A phenylalanine juts from a helix near the start of the target, a DUF7673 domain-containing protein from Gammaproteobacteria, in a hydrophobic patch edged with charged side chains. A 70-residue minibinder is modelled against this patch. All structures and binding effects here are computed rather than measured, and may be mistaken.

Target sequence: MANERFFAVMEETEFLRQKLTVTERDYSEAVSSLIDLAMDDTSASRAAAQILLSTYNGNSYHMDLTDLCVLDLKYVEQALIVLRGRVMLSKEPQEMIDYGQTKFSELERQWEHLYVKNRHKD

Starting binder sequence: HIEFESEEARRARVERGGRLLRSYIAFKTELFRSRAPHRSPREQERDGRELREDIAEQSNGFQEFLRQAQ

Structure prediction before any mutation:
């Protein structure tokens, strides 16, 4: 029946939306936390920078997904929140924090070797 | 048993269906907009056609439900 199909599609979509969405507060807090981590020079800092820059500008920055393995679980959760926020809330990460464009410009300068045209190939 | 549907239950189903359809359209439209900067012009046009067709299909399904609920 058309109405049973209609409600089935509607309810499945709502279930997926609820499962995947995050609050703006959680997205903002995750972005802030990962920025603080990314301003250091460790392997964890590099992973944080990759998640932030690739969600900011995916044409210019890519993520090495296995680099998530170097993050403490707190930061893994926050990286996943940023991914869900980028997909589900239609906001880029710099929109979620005060002075975001300035902070992301600083991030680009600190991590300019992560820009896809600058990545070294061994 | 379940063939009896009070006017109150029917009204609730109609209202729920309307809320779900509006939420669906809003959500699908917003996903289209969030993907658009990462799509070529050809891909954007295809995505837009598919969105319009999807919305029309689900809207027609809801309209058919409304006709049967009368």
């Amino acid at each position: 029946m058309a109405n049973e199909r209609f409600f089935a599609v509607m309810e499945e979509t709502e279930f997926l939306r609820q499962k995947l969405t995050v609050t703006e507060r959680d997205y903002s807090e995750a972005v802030s936390s990962l920025i603080d981590l990314a301003m250091d020079d460790t392997s964890a800092s590099r992973a944080a920078a990759q998640i932030l820059l690739s969600t900011y500008n995916g044409n210019s920055y890519h993520m090495d997904l296995t680099d998530l393995c170097v993050l403490d679980l707190k930061y893994v959760e926050q990286a996943l929140i940023v991914l869900r926020g980028r997909v589900m809330l239609s906001k880029e990460p710099q929109e979620m924090i005060d002075y975001g464009q300035t902070k992301f410009s600083e991030l680009e300068r600190q991590w300019e070797h992560l820009y896809v045209k600058n990545r070294h190939k061994d | 048993h379940i063939e009896f549907e009070s006017e109150e239950a029917r009204r609730a189903r109609v209202e729920r269906g309307g809320r779900l359809l509006r939420s669906y359209i809003a959500f699908k439209t917003e996903l289209f907009r969030s993907r658009a900067p990462h799509r070529s012009p050809r891909e954007q046009e295809r995505d837009g056609r598919e969105l319009r067709e999807d919305i029309a299909e689900q809207s027609n399904g809801f309209q058919e439900f409304l006709r049967q609920a009368q």

Each design mutates the binder's parent sequence, meaning the best one so far, and replaces it only if predicted binding improves.

How do Y24I, E30Y and E57D together affect the starting binder? Predicted binding is greatly reduced. In the parent sequence, Tyr24 rests against target Val9, Met10 and Thr13, Glu30 hydrogen-bonds to target Ser90, and Glu57 forms a salt bridge with target Arg5. The mutant cannot be placed reliably, though its shorter side chains at 24 and 57 plausibly fall short of their partners.

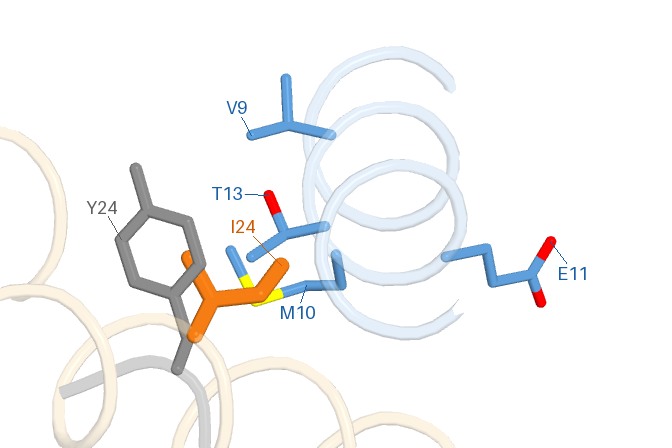
Y24I laid onto the parent's pose, with the old side chain gray, the new one orange, and target Val9, Met10, Glu11 and Thr13 blue. Throughout, dashed lines are the polar contacts of just the one model drawn; only those that persist from model to model count as bonds in the text.

What does S23E do in the binder's first helix? It is predicted to boost binding and is carried forward. Ser23 only grazes target Glu14 and Arg17, and Glu23 only grazes Arg17, although a negative charge may suit that neighbour. The benefit could be indirect: binder Arg19 and Leu20 gain contacts with target Glu14, and binder Leu31 with target Val87, while some packing on target Phe7, Val9 and Thr13 is lost.

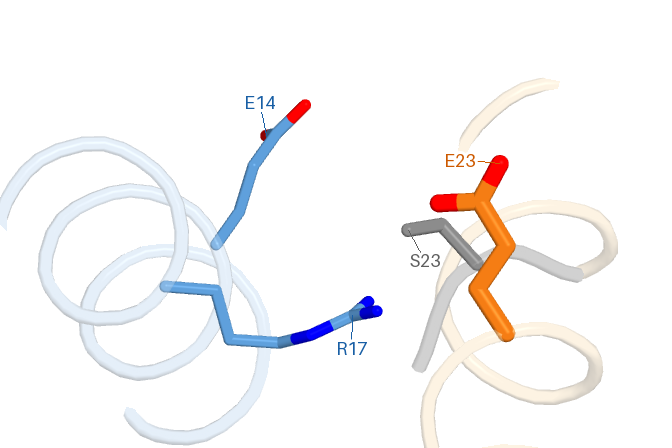
S23E beside target Glu14 and Arg17.

What follows from V14I, earlier in the same helix? Predicted binding is essentially unchanged, so Val14 stays. Neither side chain touches the target consistently, which probably explains why the extra carbon matters little.

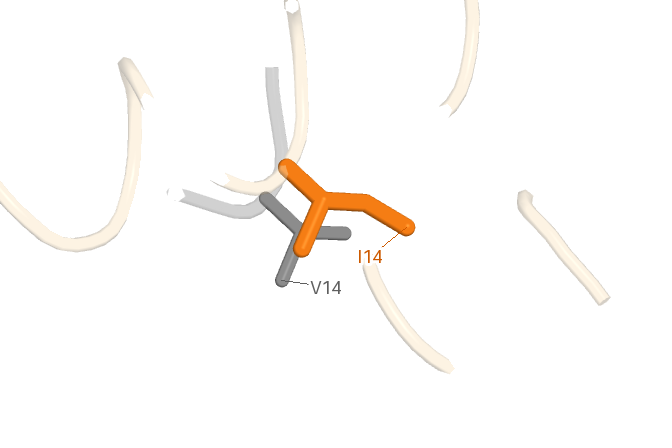
V14I, with no target residue near enough to draw.

How does a design with S34Y, G61L and Q68Y fare? Its predicted binding is much reduced. Tyr34 still meets target Ser90 but loses serine's hydrogen bonds to target Arg86, and Tyr68 gives up glutamine's bond to target Asn3. Leu61 adds packing against target Ala2 and Phe6, apparently too little to compensate.

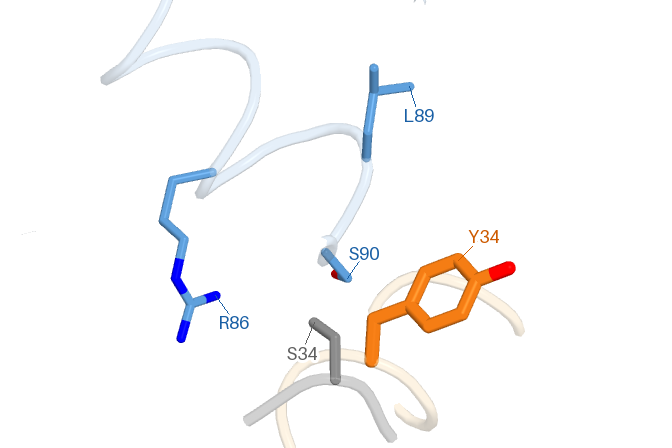
S34Y with target Arg86, Leu89 and Ser90.

What happens with F27K, S34Q and E43N? Together they are predicted to diminish binding sharply. Lys27 hydrogen-bonds to the target backbone at Val87 and Met88 but loses the ring's packing against target Arg17. Gln34 still bonds to target Arg86, while Asn43 drops glutamate's bond to target Asn59. New polar contacts may be a poor trade for aromatic packing, but no mutation is isolated here.

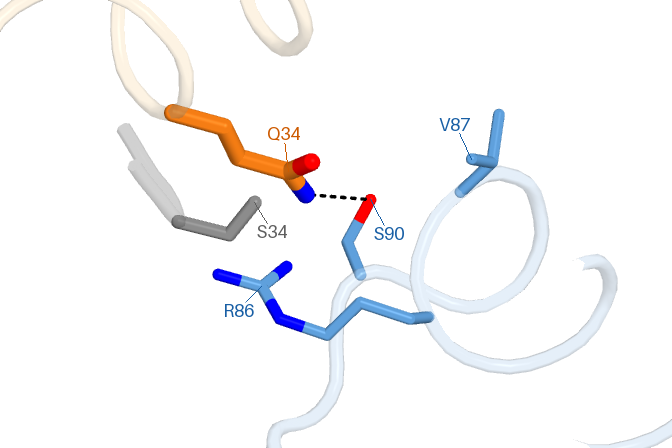
S34Q near target Arg86, Val87 and Ser90.

Where do R16G, Y24S and E43G leave the binder? Predicted binding is severely reduced, and no dependable pose emerges. In the parent sequence, Arg16 pairs with target Glu11, Tyr24 covers target Met10 and Thr13, and Glu43 bonds to target Asn59. The small replacements probably cannot span these gaps, and glycine may also loosen both helices.

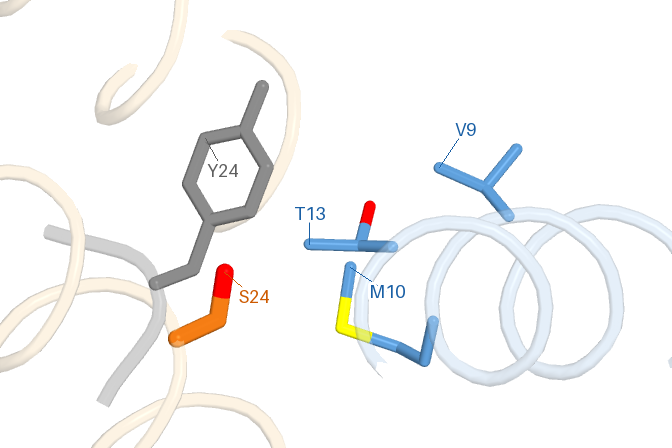
Y24S with target Val9, Met10 and Thr13.

What is the effect of combining L21M, R35L and F62S? The combination is predicted to diminish binding greatly, leaving the binder's placement uncertain. Binder Leu21 and Phe62 both press against target Phe6 beforehand, whereas Arg35 only brushes target Arg86. Disrupted packing around Phe6 is therefore a reasonable suspect.

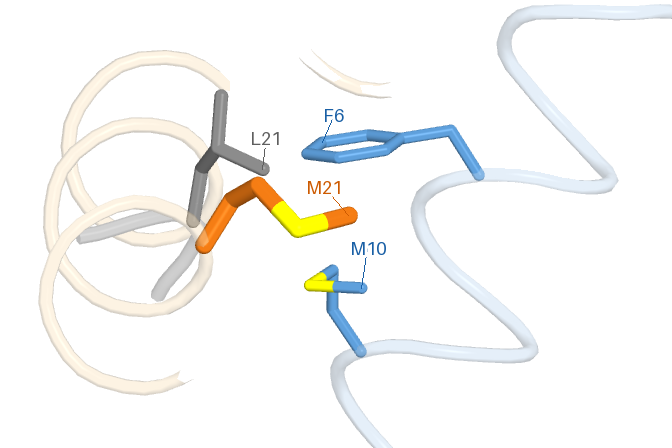
L21M laid onto the parent's pose, near target Phe6 and Met10.

How do R16H, L31R and R35A compare with the parent sequence? Predicted binding is improved, and all three are carried forward. His16 loses arginine's salt bridge to target Glu11, but binder Arg13 takes over that partner. Arg31 gives up packing against target Val87, and Ala35, like the arginine before it, hardly reaches target Arg86. Binder Ser34 gains a bond to the backbone of target Ser90, while bonds to target Asn59 disappear. The benefit may come from these rearrangements, since the new side chains touch so little.

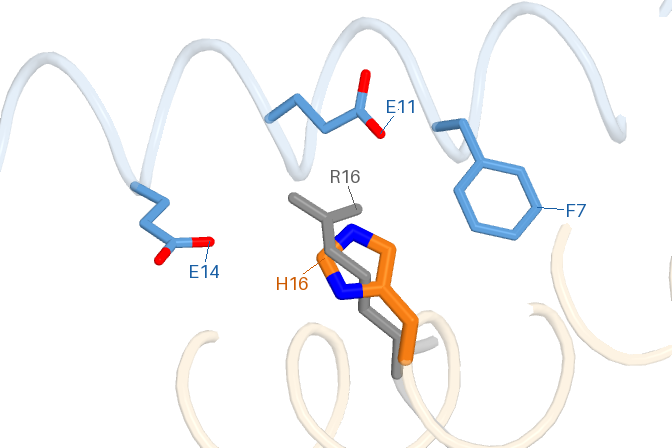
R16H beside target Phe7, Glu11 and Glu14.

What does F27Q do on its own? It is predicted to diminish binding strongly. Phe27, in the first helix, lies against target Arg17 and Met88, and glutamine keeps only the Arg17 contact. The links newly gained by binder Arg13 and Ser34 also vanish. A broad hydrophobic ring seems to suit the methionine better than a polar amide does.

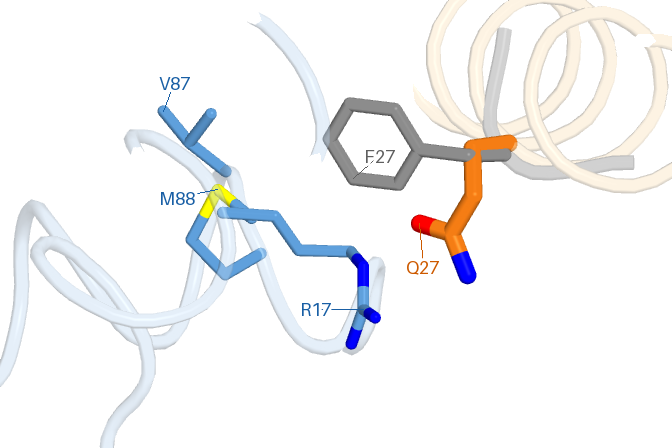
F27Q with target Arg17, Val87 and Met88.

What if R31L restores the earlier leucine? Predicted binding is about unchanged, and Arg31 remains. Leucine regains contact with target Val87, while binder Ser34 loses its bond to the backbone of target Ser90. This suggests that the earlier improvement owes more to R16H, R35A or both than to L31R.

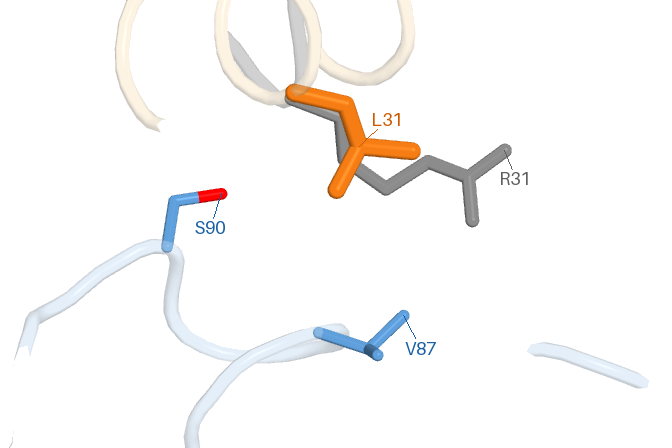
R31L near target Val87 and Ser90.

How does the binder respond to R19A, E30H and H38S? Predicted binding is greatly reduced. Position 19 has no stable contact before or after, and His30 meets target Ser90 as glutamate does. In the binder's loop, however, Ser38 loses histidine's packing against target Asn57 and its hydrogen bond to target Glu92. Binder Ser34 also loses contacts with target Arg86 and Ser90, so this end of the interface appears to loosen, despite a new salt bridge from binder Glu23 to target Arg17.

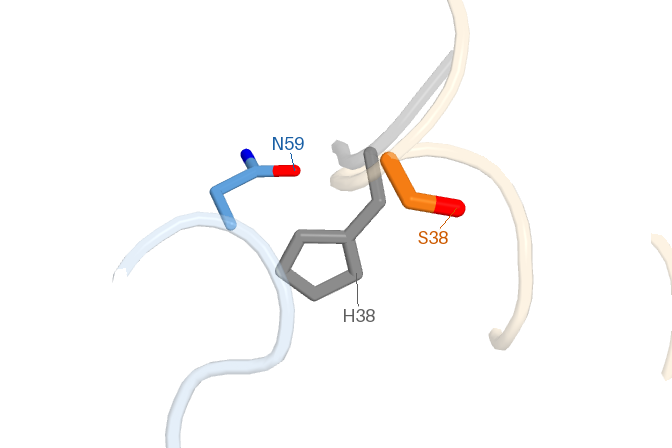
H38S near target Asn59, with the old binder laid onto the new pose.

What comes of L20V, Y24T and F65Y? They are predicted to diminish binding severely, and the model settles on no trustworthy arrangement. In the parent sequence, Leu20 and Tyr24 share target Met10, and Phe65 sits against target Asn3 and Phe7. Valine and threonine are shorter and less suited to helices, which may weaken the cover over Met10.

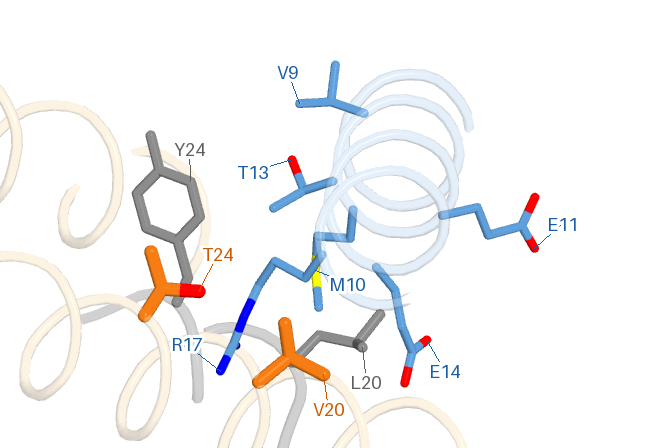
L20V and Y24T facing target residues including Met10, Thr13 and Glu14.

How do L21I, E57P and F65M work out? Predicted binding is much reduced, with no reliable pose to inspect. The original side chains meet target Phe6, Arg5, and Asn3 with Phe7, respectively. Proline cannot keep the Arg5 salt bridge and may distort the second helix, though its share of the loss is unknown.

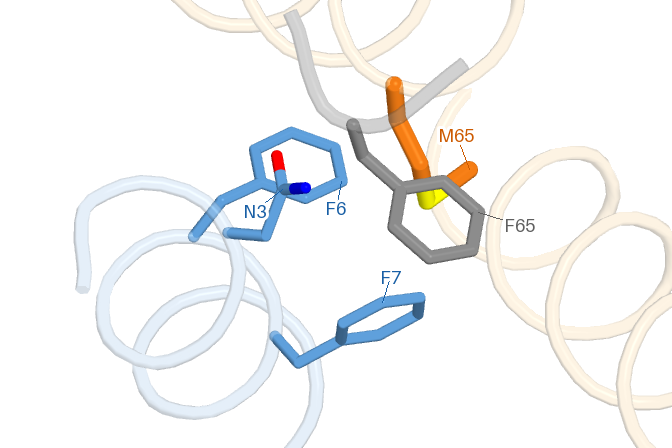
F65M with target Asn3, Phe6 and Phe7.

What about Q58S, E64G and F65W, all in the second helix? This design's predicted binding is sharply reduced. Ser58 retains little of glutamine's contact with target Met10, and Gly64 loses the packing against target Ala2. Trp65 still meets target Asn3 and Phe7, but binder Arg13 lets go of target Phe7 and Glu11, perhaps displaced by the larger ring.

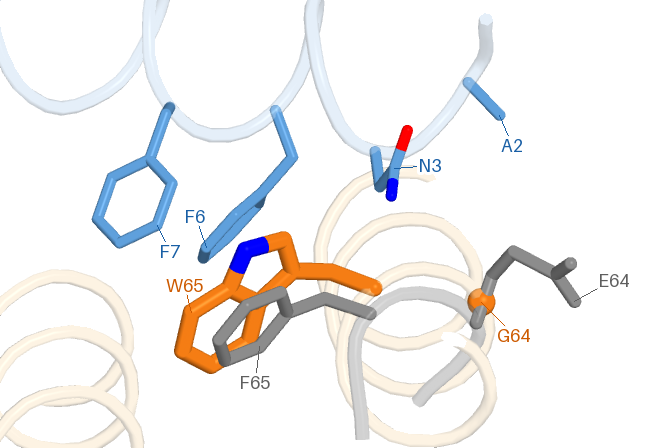
F65W and E64G beside target Ala2, Asn3, Phe6 and Phe7.

How does F65L fare alone? Predicted binding is reduced. Leucine keeps phenylalanine's partners, target Asn3 and Phe7, but the salt bridge from binder Arg13 to target Glu11 is lost. A smaller aliphatic side chain may only partly replace the fit between aromatic rings.

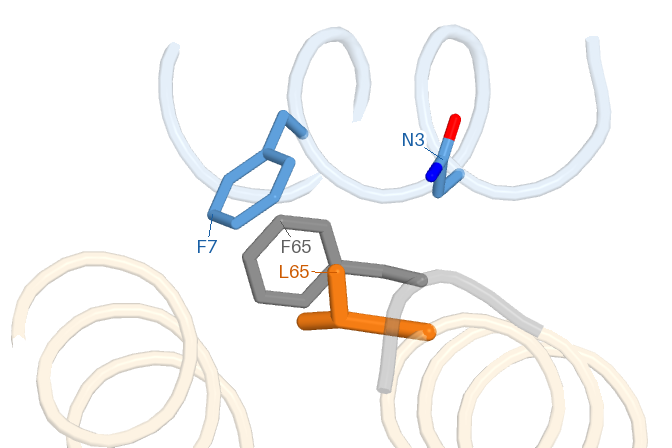
F65L against target Asn3 and Phe7.

What does F62E do, a helical turn away? It is predicted to diminish binding greatly. Glu62 still contacts target Phe6, and binder Arg13 again loses its salt bridge. The likely cost is placing a charge against a hydrophobic ring, where it sheds water without gaining a polar partner.

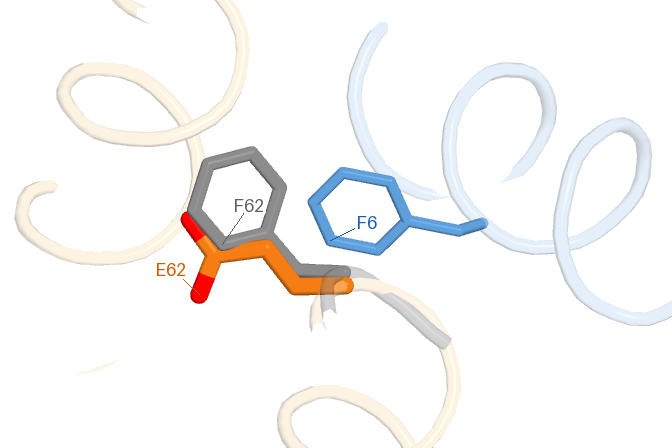
F62E against target Phe6.

The best design overall carries R16H, S23E, L31R and R35A. Its predicted binding is greatly improved over the start, and its interface is modelled with confidence.

Final binder sequence: HIEFESEEARRARVEHGGRLLREYIAFKTERFRSAAPHRSPREQERDGRELREDIAEQSNGFQEFLRQAQ

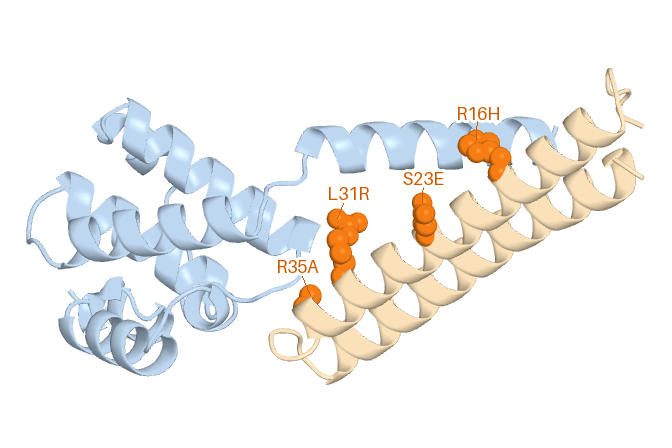
The final complex, with the target pale blue, the binder pale orange and side chains that differ from the start as orange spheres.

The predictions favor a binder that covers the target's hydrophobic residues with large, mostly nonpolar side chains. Single mutations give the clearest support for binder Phe27 against target Arg17 and Met88, Phe62 against target Phe6, and Phe65 against target Asn3 and Phe7. Binder Leu21 on target Phe6, and Leu20, Tyr24 and Gln58 around target Met10, also appear worth keeping, though that evidence comes from combined mutations.

Around this core, the predictions favor matched polar partners: binder Arg13 and Glu57 for salt bridges to target Glu11 and Arg5, a small Ser34 for target Arg86 and Ser90, His38 for target Asn57 and Glu92, and Gln68 for target Asn3. Glutamate is preferred to serine at binder position 23, and positions 14 and 31 tolerate the alternatives tried. The predictions argue against polar replacements for the core aromatics and, less directly, against shortening contact side chains or putting glycine or proline into the helices.